Q: I have two sequences and would like to go through some mutations one at a time. The target is the Rhs element Vgr protein from Cytophagales, possibly just one domain of it: MEVGPGSTLILSEQAKKKPALYIGPGAQLVVKKGGTLELQPHTKVTIAGQLIVEEGAHFDRSPLAEVQQLGTDKLRAK
The binder is a nanobody, and this is its starting sequence: QVQLVESGGGLVQVGGSLRLSCVVSGSFFGYSYMGWYRQAPGKRREMVADITSRGRTNYAGSVKGRFTISRDNAKKTSYLQMNNVKPEDTGVYYCRLDSIPAYWGQGTQVTVSS

Predicted complex (target, then binder):
């Protein structure tokens, strides 16, 4: 799954504390150069796969957003 | 390794101005949300200002109209322009990069004197 140039993915708080985004094992989300991923306050994102933020991509995470990393896969710069 | 280095702190007279800078170095993560926080002796660290990767700003009520946050993404630098400073602005100022994980600088002291 990719957030391409000029595209914006905005995630917000979900009912019953469910994650707004779950990246499963072996899956990835790529935020490409010029793309934007925005996490609004109280948004939960769970990363069991990879979140890749390319050079020149935008990652706008509210300090009140929760990012949970499972296993060894992590946010990666490219 | 990501490192944040603050500079520009020091003594400033009441009503004066001071500009803080925060340079991000190390691994590249694209452009992320950046912020400035401060902590006075005996108080909790509090948000002062933050700025999205595209430049949308947010301010604590106590500094609105007096402080301006800005950024230069090409230089990986965030700035805090402090104008019309008051004694209550005294404290250690920290920059923060809201990546995964979040990163903090070591802090720079700002002391407002009469």
């Amino acid at each position: 799954m990719e957030v391409g140039p000029g595209s914006t993915l905005i995630l917000s708080e979900q009912a019953k504390k469910k994650p707004a985004l779950y990246i499963g094992p072996g899956a990835q989300l790529v935020v490409k150069k010029g793309g934007t991923l925005e996490l609004q306050p109280h948004t939960k994102v769970t990363i069991a796969g990879q979140l890749i933020v390319e050079e020149g991509a935008h990652f706008d995470r509210s300090p009140l957003a929760e990012v949970q990393q499972l296993g060894t896969d992590k946010l990666r710069a490219k | 390794q990501v490192q944040l280095v603050e500079s520009g702190g020091g003594l400033v007279q009441v009503g004066g101005s001071l500009r803080l800078s925060c340079v991000v170095s190390g691994s590249f993560f694209g452009y992320s949300y950046m912020g400035w926080y401060r902590q006075a002796p005996g108080k909790r660290r509090e948000m002062v200002a933050d700025i999205t990767s595209r430049g949308r700003t947010n301010y604590a009520g106590s500094v609105k109209g007096r402080f301006t946050i800005s950024r230069d993404n090409a230089k990986k630098t965030s700035y805090l322009q402090m104008n019309n400073v008051k004694p209550e602005d005294t404290g250690v100022y920290y920059c923060r990069l809201d990546s995964i994980p979040a990163y903090w600088g070591q802090g720079t002291q700002v002391t407002v004197s009469s």
Where does the one sit on the other?

A: Numbering both chains sequentially, the binder lies over target strands and the loops joining them. In CDR1, F29 packs on L75 and A77, Y31 on G56 and H58, and Y33 on D60, R61 and P63. In CDR2, T52 and S53 meet D60, R54 reaches T36 and H58, and R56 forms a salt bridge with E38. In CDR3, I100 fills an apolar patch of F59, V67 and L75. All of this is modelled: poses and rankings alike are computer predictions of interface quality, and no experiment stands behind them.

Q: Start with Y33R. Y33 in CDR1 packs its ring on the target's D60, R61 and P63. Does arginine make the binder more or less sticky toward the target?

A: Stickier, by prediction, so Y33R joins the current lead. R33's side chain hydrogen-bonds to the backbone of R61, and its own backbone bonds to D60. Nearby, S32 and R54 also gain hydrogen bonds, to the backbones of F59 and G34. This extra polar bonding may outweigh the lost ring packing.

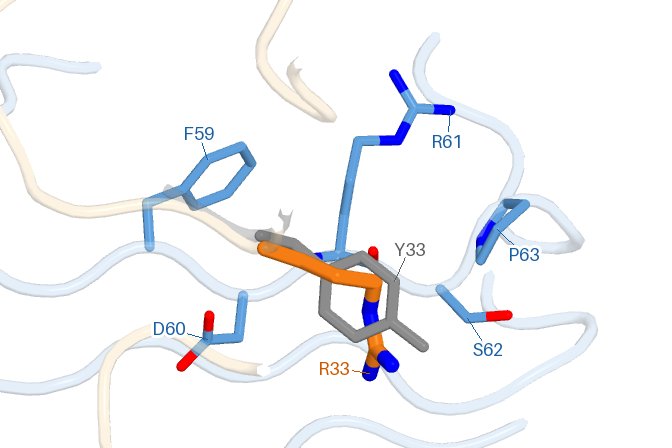
Y33R in close-up, old side chain gray, new one orange, with target residues F59, D60, R61, S62 and P63 in blue. Dashes in these pictures mark polar contacts in a single prediction; some don't hold up in repeat predictions, and the text doesn't count them.

Q: Next is Y31Q. Y31 packs on the target's G56 and H58, while its backbone pairs with A57 and F59. Does glutamine tend to improve or spoil binding?

A: It is predicted to spoil it, and the current lead stays as it was. The backbone pairing with A57 and F59 survives, but the side chain no longer packs on G56 or H58. Glutamine is polar and lacks the ring, so it probably covers this surface less well.

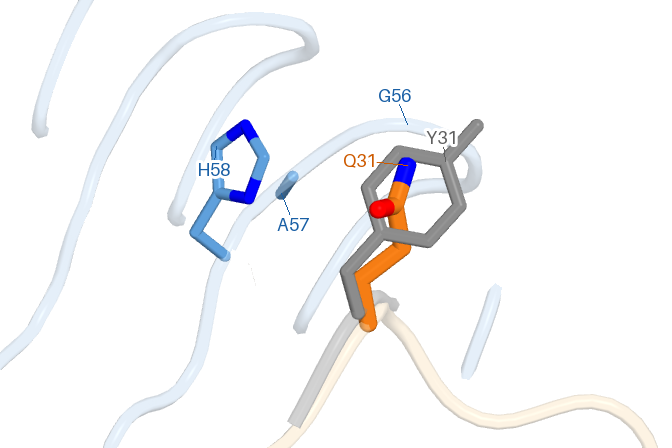
Y31Q in close-up, with target residues G56, A57 and H58.

Q: Same position, with a second change: Y31I/S99T. Y31 has the contacts just described, and S99 in CDR3 makes a backbone hydrogen bond to R61. Is this candidate likely to gain or lose affinity?

A: It is expected to gain affinity, and both mutations are carried forward. Yet the contacts hardly change: I31 still packs on G56 and H58 with its backbone paired, and T99 keeps the bond to R61. The contacts therefore don't explain the gain, and the pair can't be split to credit either one.

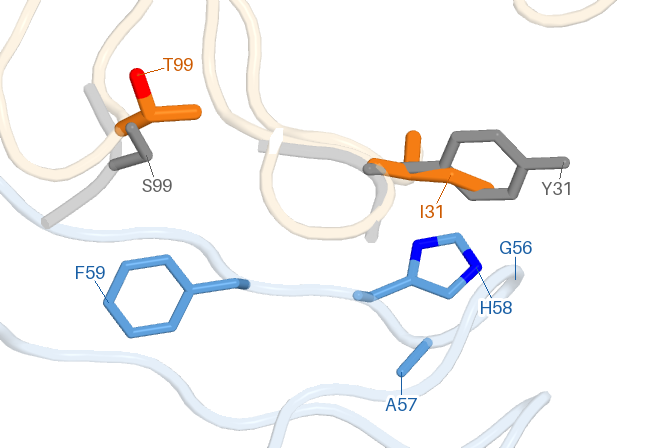
Y31I/S99T in close-up, with target residues G56, A57, H58 and F59.

Q: Now I31P/R56V. I31 packs on G56 and H58 and pairs with the backbones of A57 and F59; R56 in CDR2 holds its salt bridge with E38. Does this improve affinity?

A: No, the predicted affinity drops sharply, and the lead is unchanged. P31 still packs on G56 and H58 but loses the backbone bond to A57, as might be expected of a residue with no backbone N–H to offer. V56 has no charge to pair with E38 and makes no steady contact. Either loss could matter; the candidate doesn't separate them.

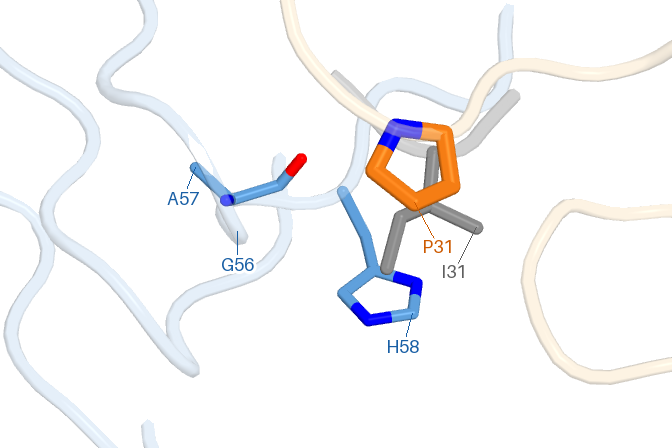
I31P, from the I31P/R56V candidate, in close-up with target residues G56, A57 and H58.

Q: Try T52W. T52, in CDR2, makes only a marginal contact with D60. Is the binder more or less sticky with tryptophan there?

A: More sticky, according to the model, and T52W is carried forward. W52 packs on E38, D60, R61 and S62, R33 now packs on P63, and the binder's D98 packs on R61. The likely reason is size: a broad aromatic side chain covers surface that threonine can't reach.

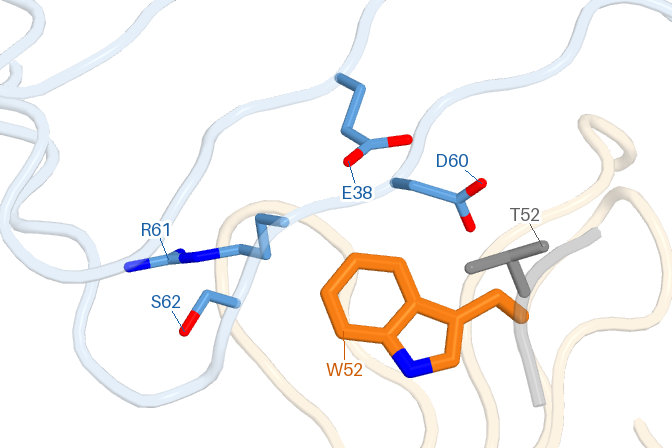
T52W in close-up, with target residues E38, D60, R61 and S62.

Q: R33Y/R54N puts the tyrosine back at 33. R33 packs on P63 and its backbone bonds to D60; R54 packs on H58. Would this improve or spoil binding?

A: The prediction is that it spoils it, so the lead stands. Y33 keeps the backbone bond and packs on D60 and P63, but N54 scarcely meets H58, and W52 loses its packing on R61. Asparagine's shorter side chain may be part of the problem, though the two mutations can't be told apart here.

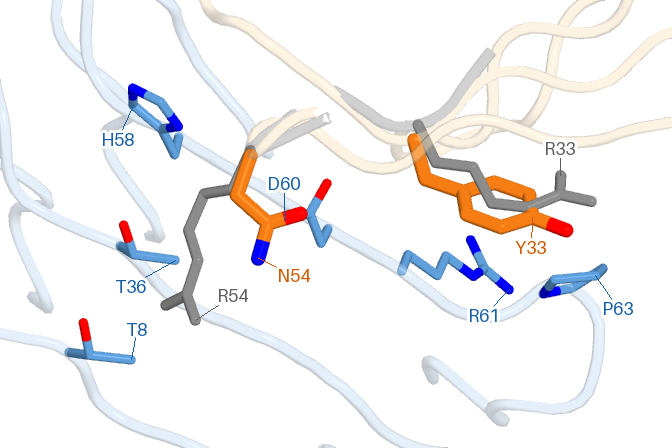
R33Y/R54N in close-up, with target residues T8, T36, H58, D60, R61 and P63.

Q: F29Y/S53D next. F29 lies lightly against E55, G56 and A77 in the current lead. S53 hydrogen-bonds to H58 and D60 and packs on H58. Is affinity likely to be gained or lost?

A: Lost, and by a wide margin, if the prediction holds; the lead is unchanged. The model finds no placement it trusts for this candidate, so there are no new contacts to read. One plausible factor is that D53 would put a negative charge near D60, but F29Y came along too, and the blame can't be assigned.

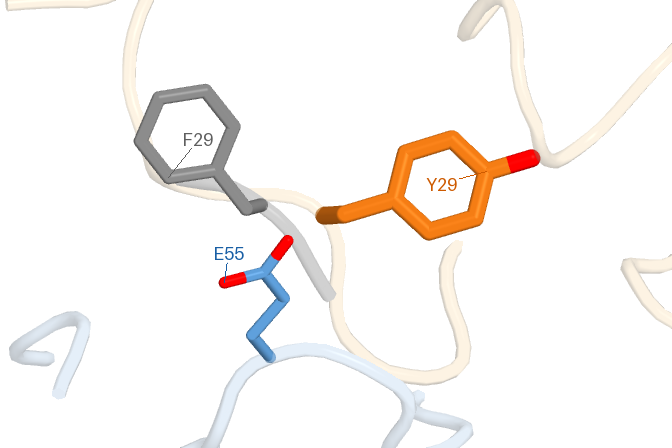
F29Y, from the F29Y/S53D candidate, laid onto the earlier design's pose, with target residue E55.

Q: What about G30E? G30 is a small CDR1 residue lying close to V53, E54 and A57 with little real contact. Does glutamate improve the binder's affinity?

A: No, a large drop is predicted, and G30 stays. E30 itself only grazes H58, while neighboring I31 loses its packing on G56 and its backbone bond with A57. New packing by F28 on A77 and I31 on V53 doesn't make up for that. Bulk and negative charge, added near the acidic E54, probably disturb this stretch of CDR1.

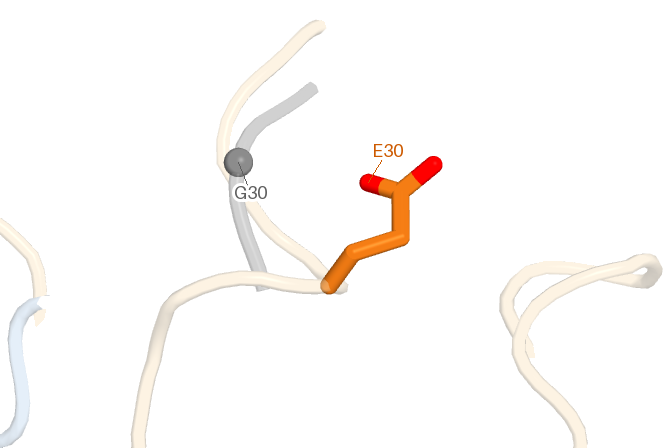
G30E in close-up, with the old binder laid onto the new pose and no target residue near enough to be drawn.

Q: Consider I100S in CDR3. I100 packs on F59, R61, V67, Q69 and L75. More or less sticky?

A: Much less sticky, the model suggests, so I100 is kept. S100 packs only on V67, and D98 also lets go of R61. Serine is small and polar, so it likely leaves the apolar patch around F59, V67 and L75 poorly filled.

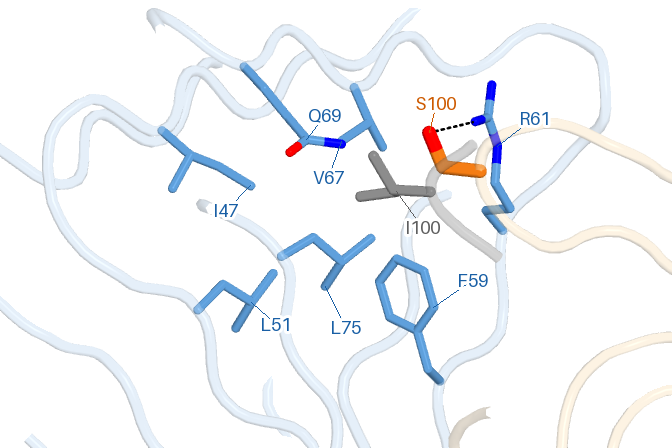
I100S in close-up, with target residues I47, L51, F59, R61, V67, Q69 and L75.

Q: Then W52F/R56H. W52 packs on E38, D60, R61 and S62, and R56 has its salt bridge with E38. Does the pair improve or spoil binding?

A: It is predicted to spoil it, and the lead keeps both residues. F52 packs on D60 alone, H56 makes no steady contact, and D98 loses R61. A new backbone pairing between R33 and F59 doesn't rescue it. The smaller ring and the missing salt bridge are both reasonable suspects, but they were changed together.

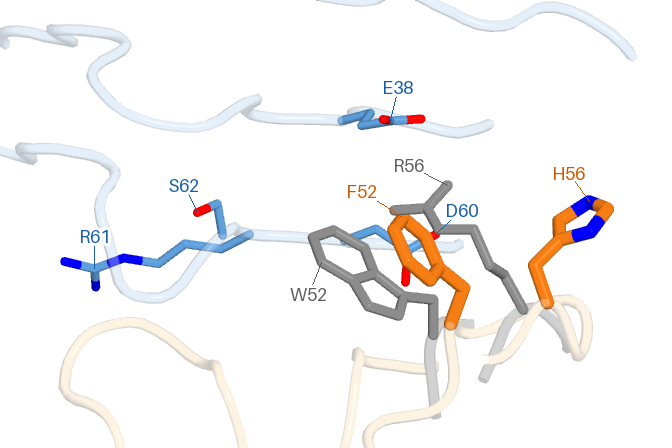
W52F/R56H in close-up, with target residues E38, D60, R61 and S62.

Q: Back to position 33 with R33I. R33 packs on P63, and its backbone bonds to D60. Is affinity likely to rise or fall when the charge goes?

A: It is expected to rise, and R33I enters the current lead. I33 packs on D60 and R61, and D98 shifts its packing from R61 to P63. The backbone bond to D60 is lost, as is W52's packing on R61, so the contacts give no clear reason for the gain. They do suggest that a charge at 33 isn't essential.

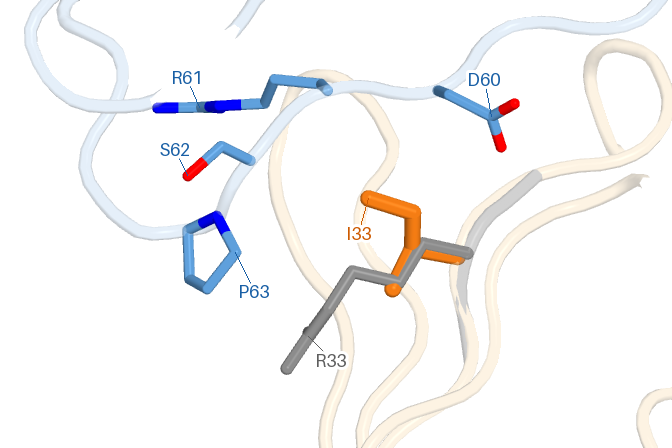
R33I in close-up, with target residues D60, R61, S62 and P63.

Q: How about W52T, which restores the original threonine? W52 now packs on E38 and D60. Does that improve the affinity?

A: No, the computed affinity falls a long way, and W52 remains. The model can't place this candidate with any confidence, so its contacts are unknown. The result mirrors T52W: threonine is probably too small to replace the tryptophan's broad surface.

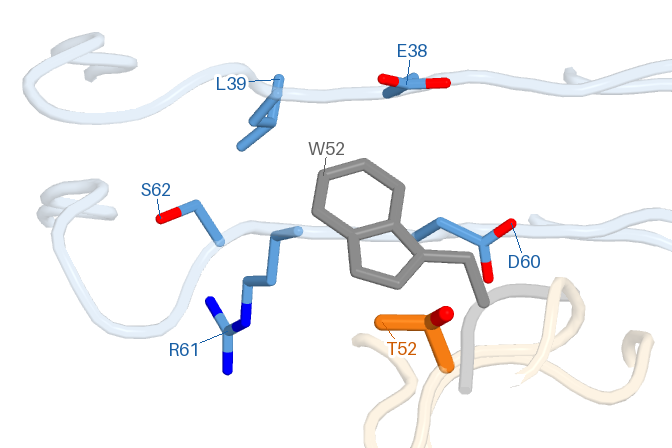
W52T in close-up, with target residues E38, L39, D60, R61 and S62.

Q: R54S is next. The side chain of R54 hydrogen-bonds to T36 and to the backbone of G34, and packs on H58. Does serine leave the binder more or less sticky?

A: Far less sticky, in the prediction, and R54 stays. Again no trustworthy pose emerges. Serine is much shorter and uncharged, so it probably can't span the same contacts.

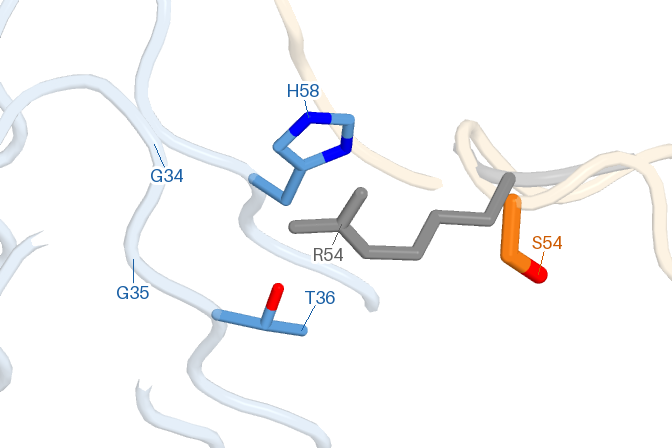
R54S laid onto the earlier design's pose, with target residues G34, G35, T36 and H58.

Q: Now T99D in CDR3. T99 touches the target through a backbone hydrogen bond to R61. Would aspartate improve or spoil binding?

A: Spoil it badly, by the model's estimate; T99 is retained. D99 keeps the backbone bond, and the only listed loss is I100's packing on Q69. That seems small for so large a drop. A negative charge beside the apolar patch that I100 fills may be costly, but this is a tentative reading.

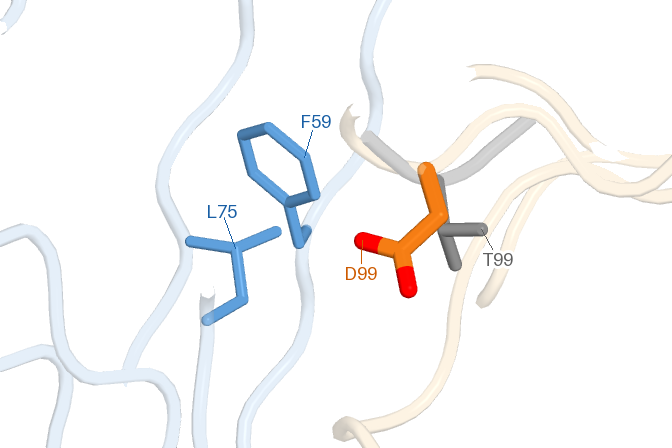
T99D in close-up, with target residues F59 and L75.

Q: I31R/R96S changes CDR1 and CDR3 together. I31 packs on G56 and H58 with its backbone paired to A57 and F59, while R96 only just meets P63. Is affinity likely gained or lost?

A: Lost, and heavily, on the predicted ranking, so neither mutation is kept. There is no reliable pose to compare. Arginine swaps an apolar side chain for a long charged one, which may suit G56 and H58 poorly, but the share due to R96S is unknown.

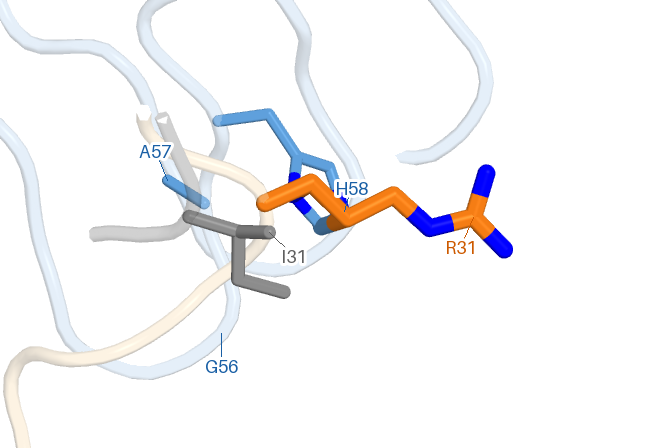
I31R, from the I31R/R96S candidate, in close-up with target residues G56, A57 and H58.

Q: Next, I33T/R56K. I33 packs on D60 and R61, and R56 pairs with E38. Does this candidate improve affinity?

A: No, affinity is predicted to drop, and the lead is unchanged. T33 gains several hydrogen bonds, to F59, D60 and R61, but loses the apolar packing. K56 is still positively charged, yet it makes no steady contact with E38. More hydrogen bonds evidently don't guarantee a better candidate, though which mutation costs more is unresolved.

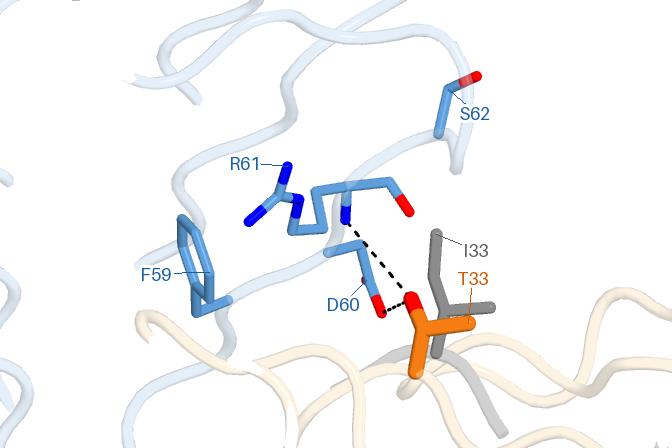
I33T, from the I33T/R56K candidate, in close-up with target residues F59, D60, R61 and S62.

Q: And F28M/F29V? F28 lies lightly against A77, and F29 packs on L75 and A77. More or less sticky?

A: Less sticky, as modelled, so both phenylalanines stay. M28 makes no steady contact, V29 packs on V53 and L75 but not A77, and the binder's R96 now sits near R61, a like charge. Losing aromatic bulk may weaken this edge, though the two changes can't be separated.

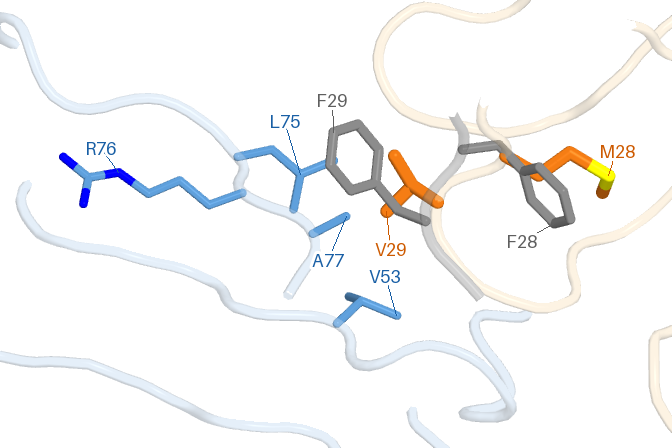
F28M/F29V in close-up, with target residues V53, L75, R76 and A77.

Q: Which design finishes on top, then?

A: The one reached with R33I, which carries Y31I, Y33I, T52W and S99T relative to the start. It is predicted to be far better than the starting nanobody, with moderate confidence in its interface. Its sequence is: QVQLVESGGGLVQVGGSLRLSCVVSGSFFGISIMGWYRQAPGKRREMVADIWSRGRTNYAGSVKGRFTISRDNAKKTSYLQMNNVKPEDTGVYYCRLDTIPAYWGQGTQVTVSS

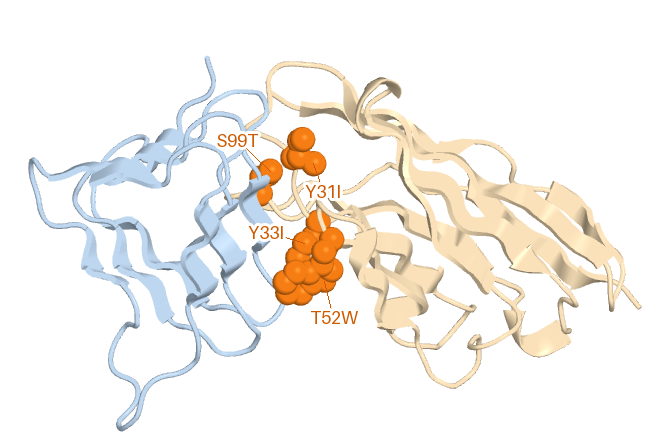
The whole final complex, target pale blue and binder pale orange, with the side chains that differ from the start as orange spheres.

Q: So what does this target want from a binder?

A: The predictions favor a large apolar residue at 100, filling the patch of F59, V67 and L75; serine there is costly. At 52 they favor tryptophan over threonine, with phenylalanine untested on its own. R54 looks important for reaching G34, T36 and H58, and serine is a poor substitute.

At 31, an apolar side chain over G56 and H58 with its backbone pairing intact looks best. Glutamine does worse alone, and proline and arginine do worse in pairs. Position 33 ranks isoleucine above arginine and arginine above tyrosine, for reasons the contacts leave unclear.

R56 is best left to pair with E38: valine, histidine and lysine all lose that contact, though always alongside another mutation. Keeping F29 and S53 is also sensible, on similarly paired evidence. Finally, avoid adding negative charge at 30 or 99, where each single change is predicted to be very damaging.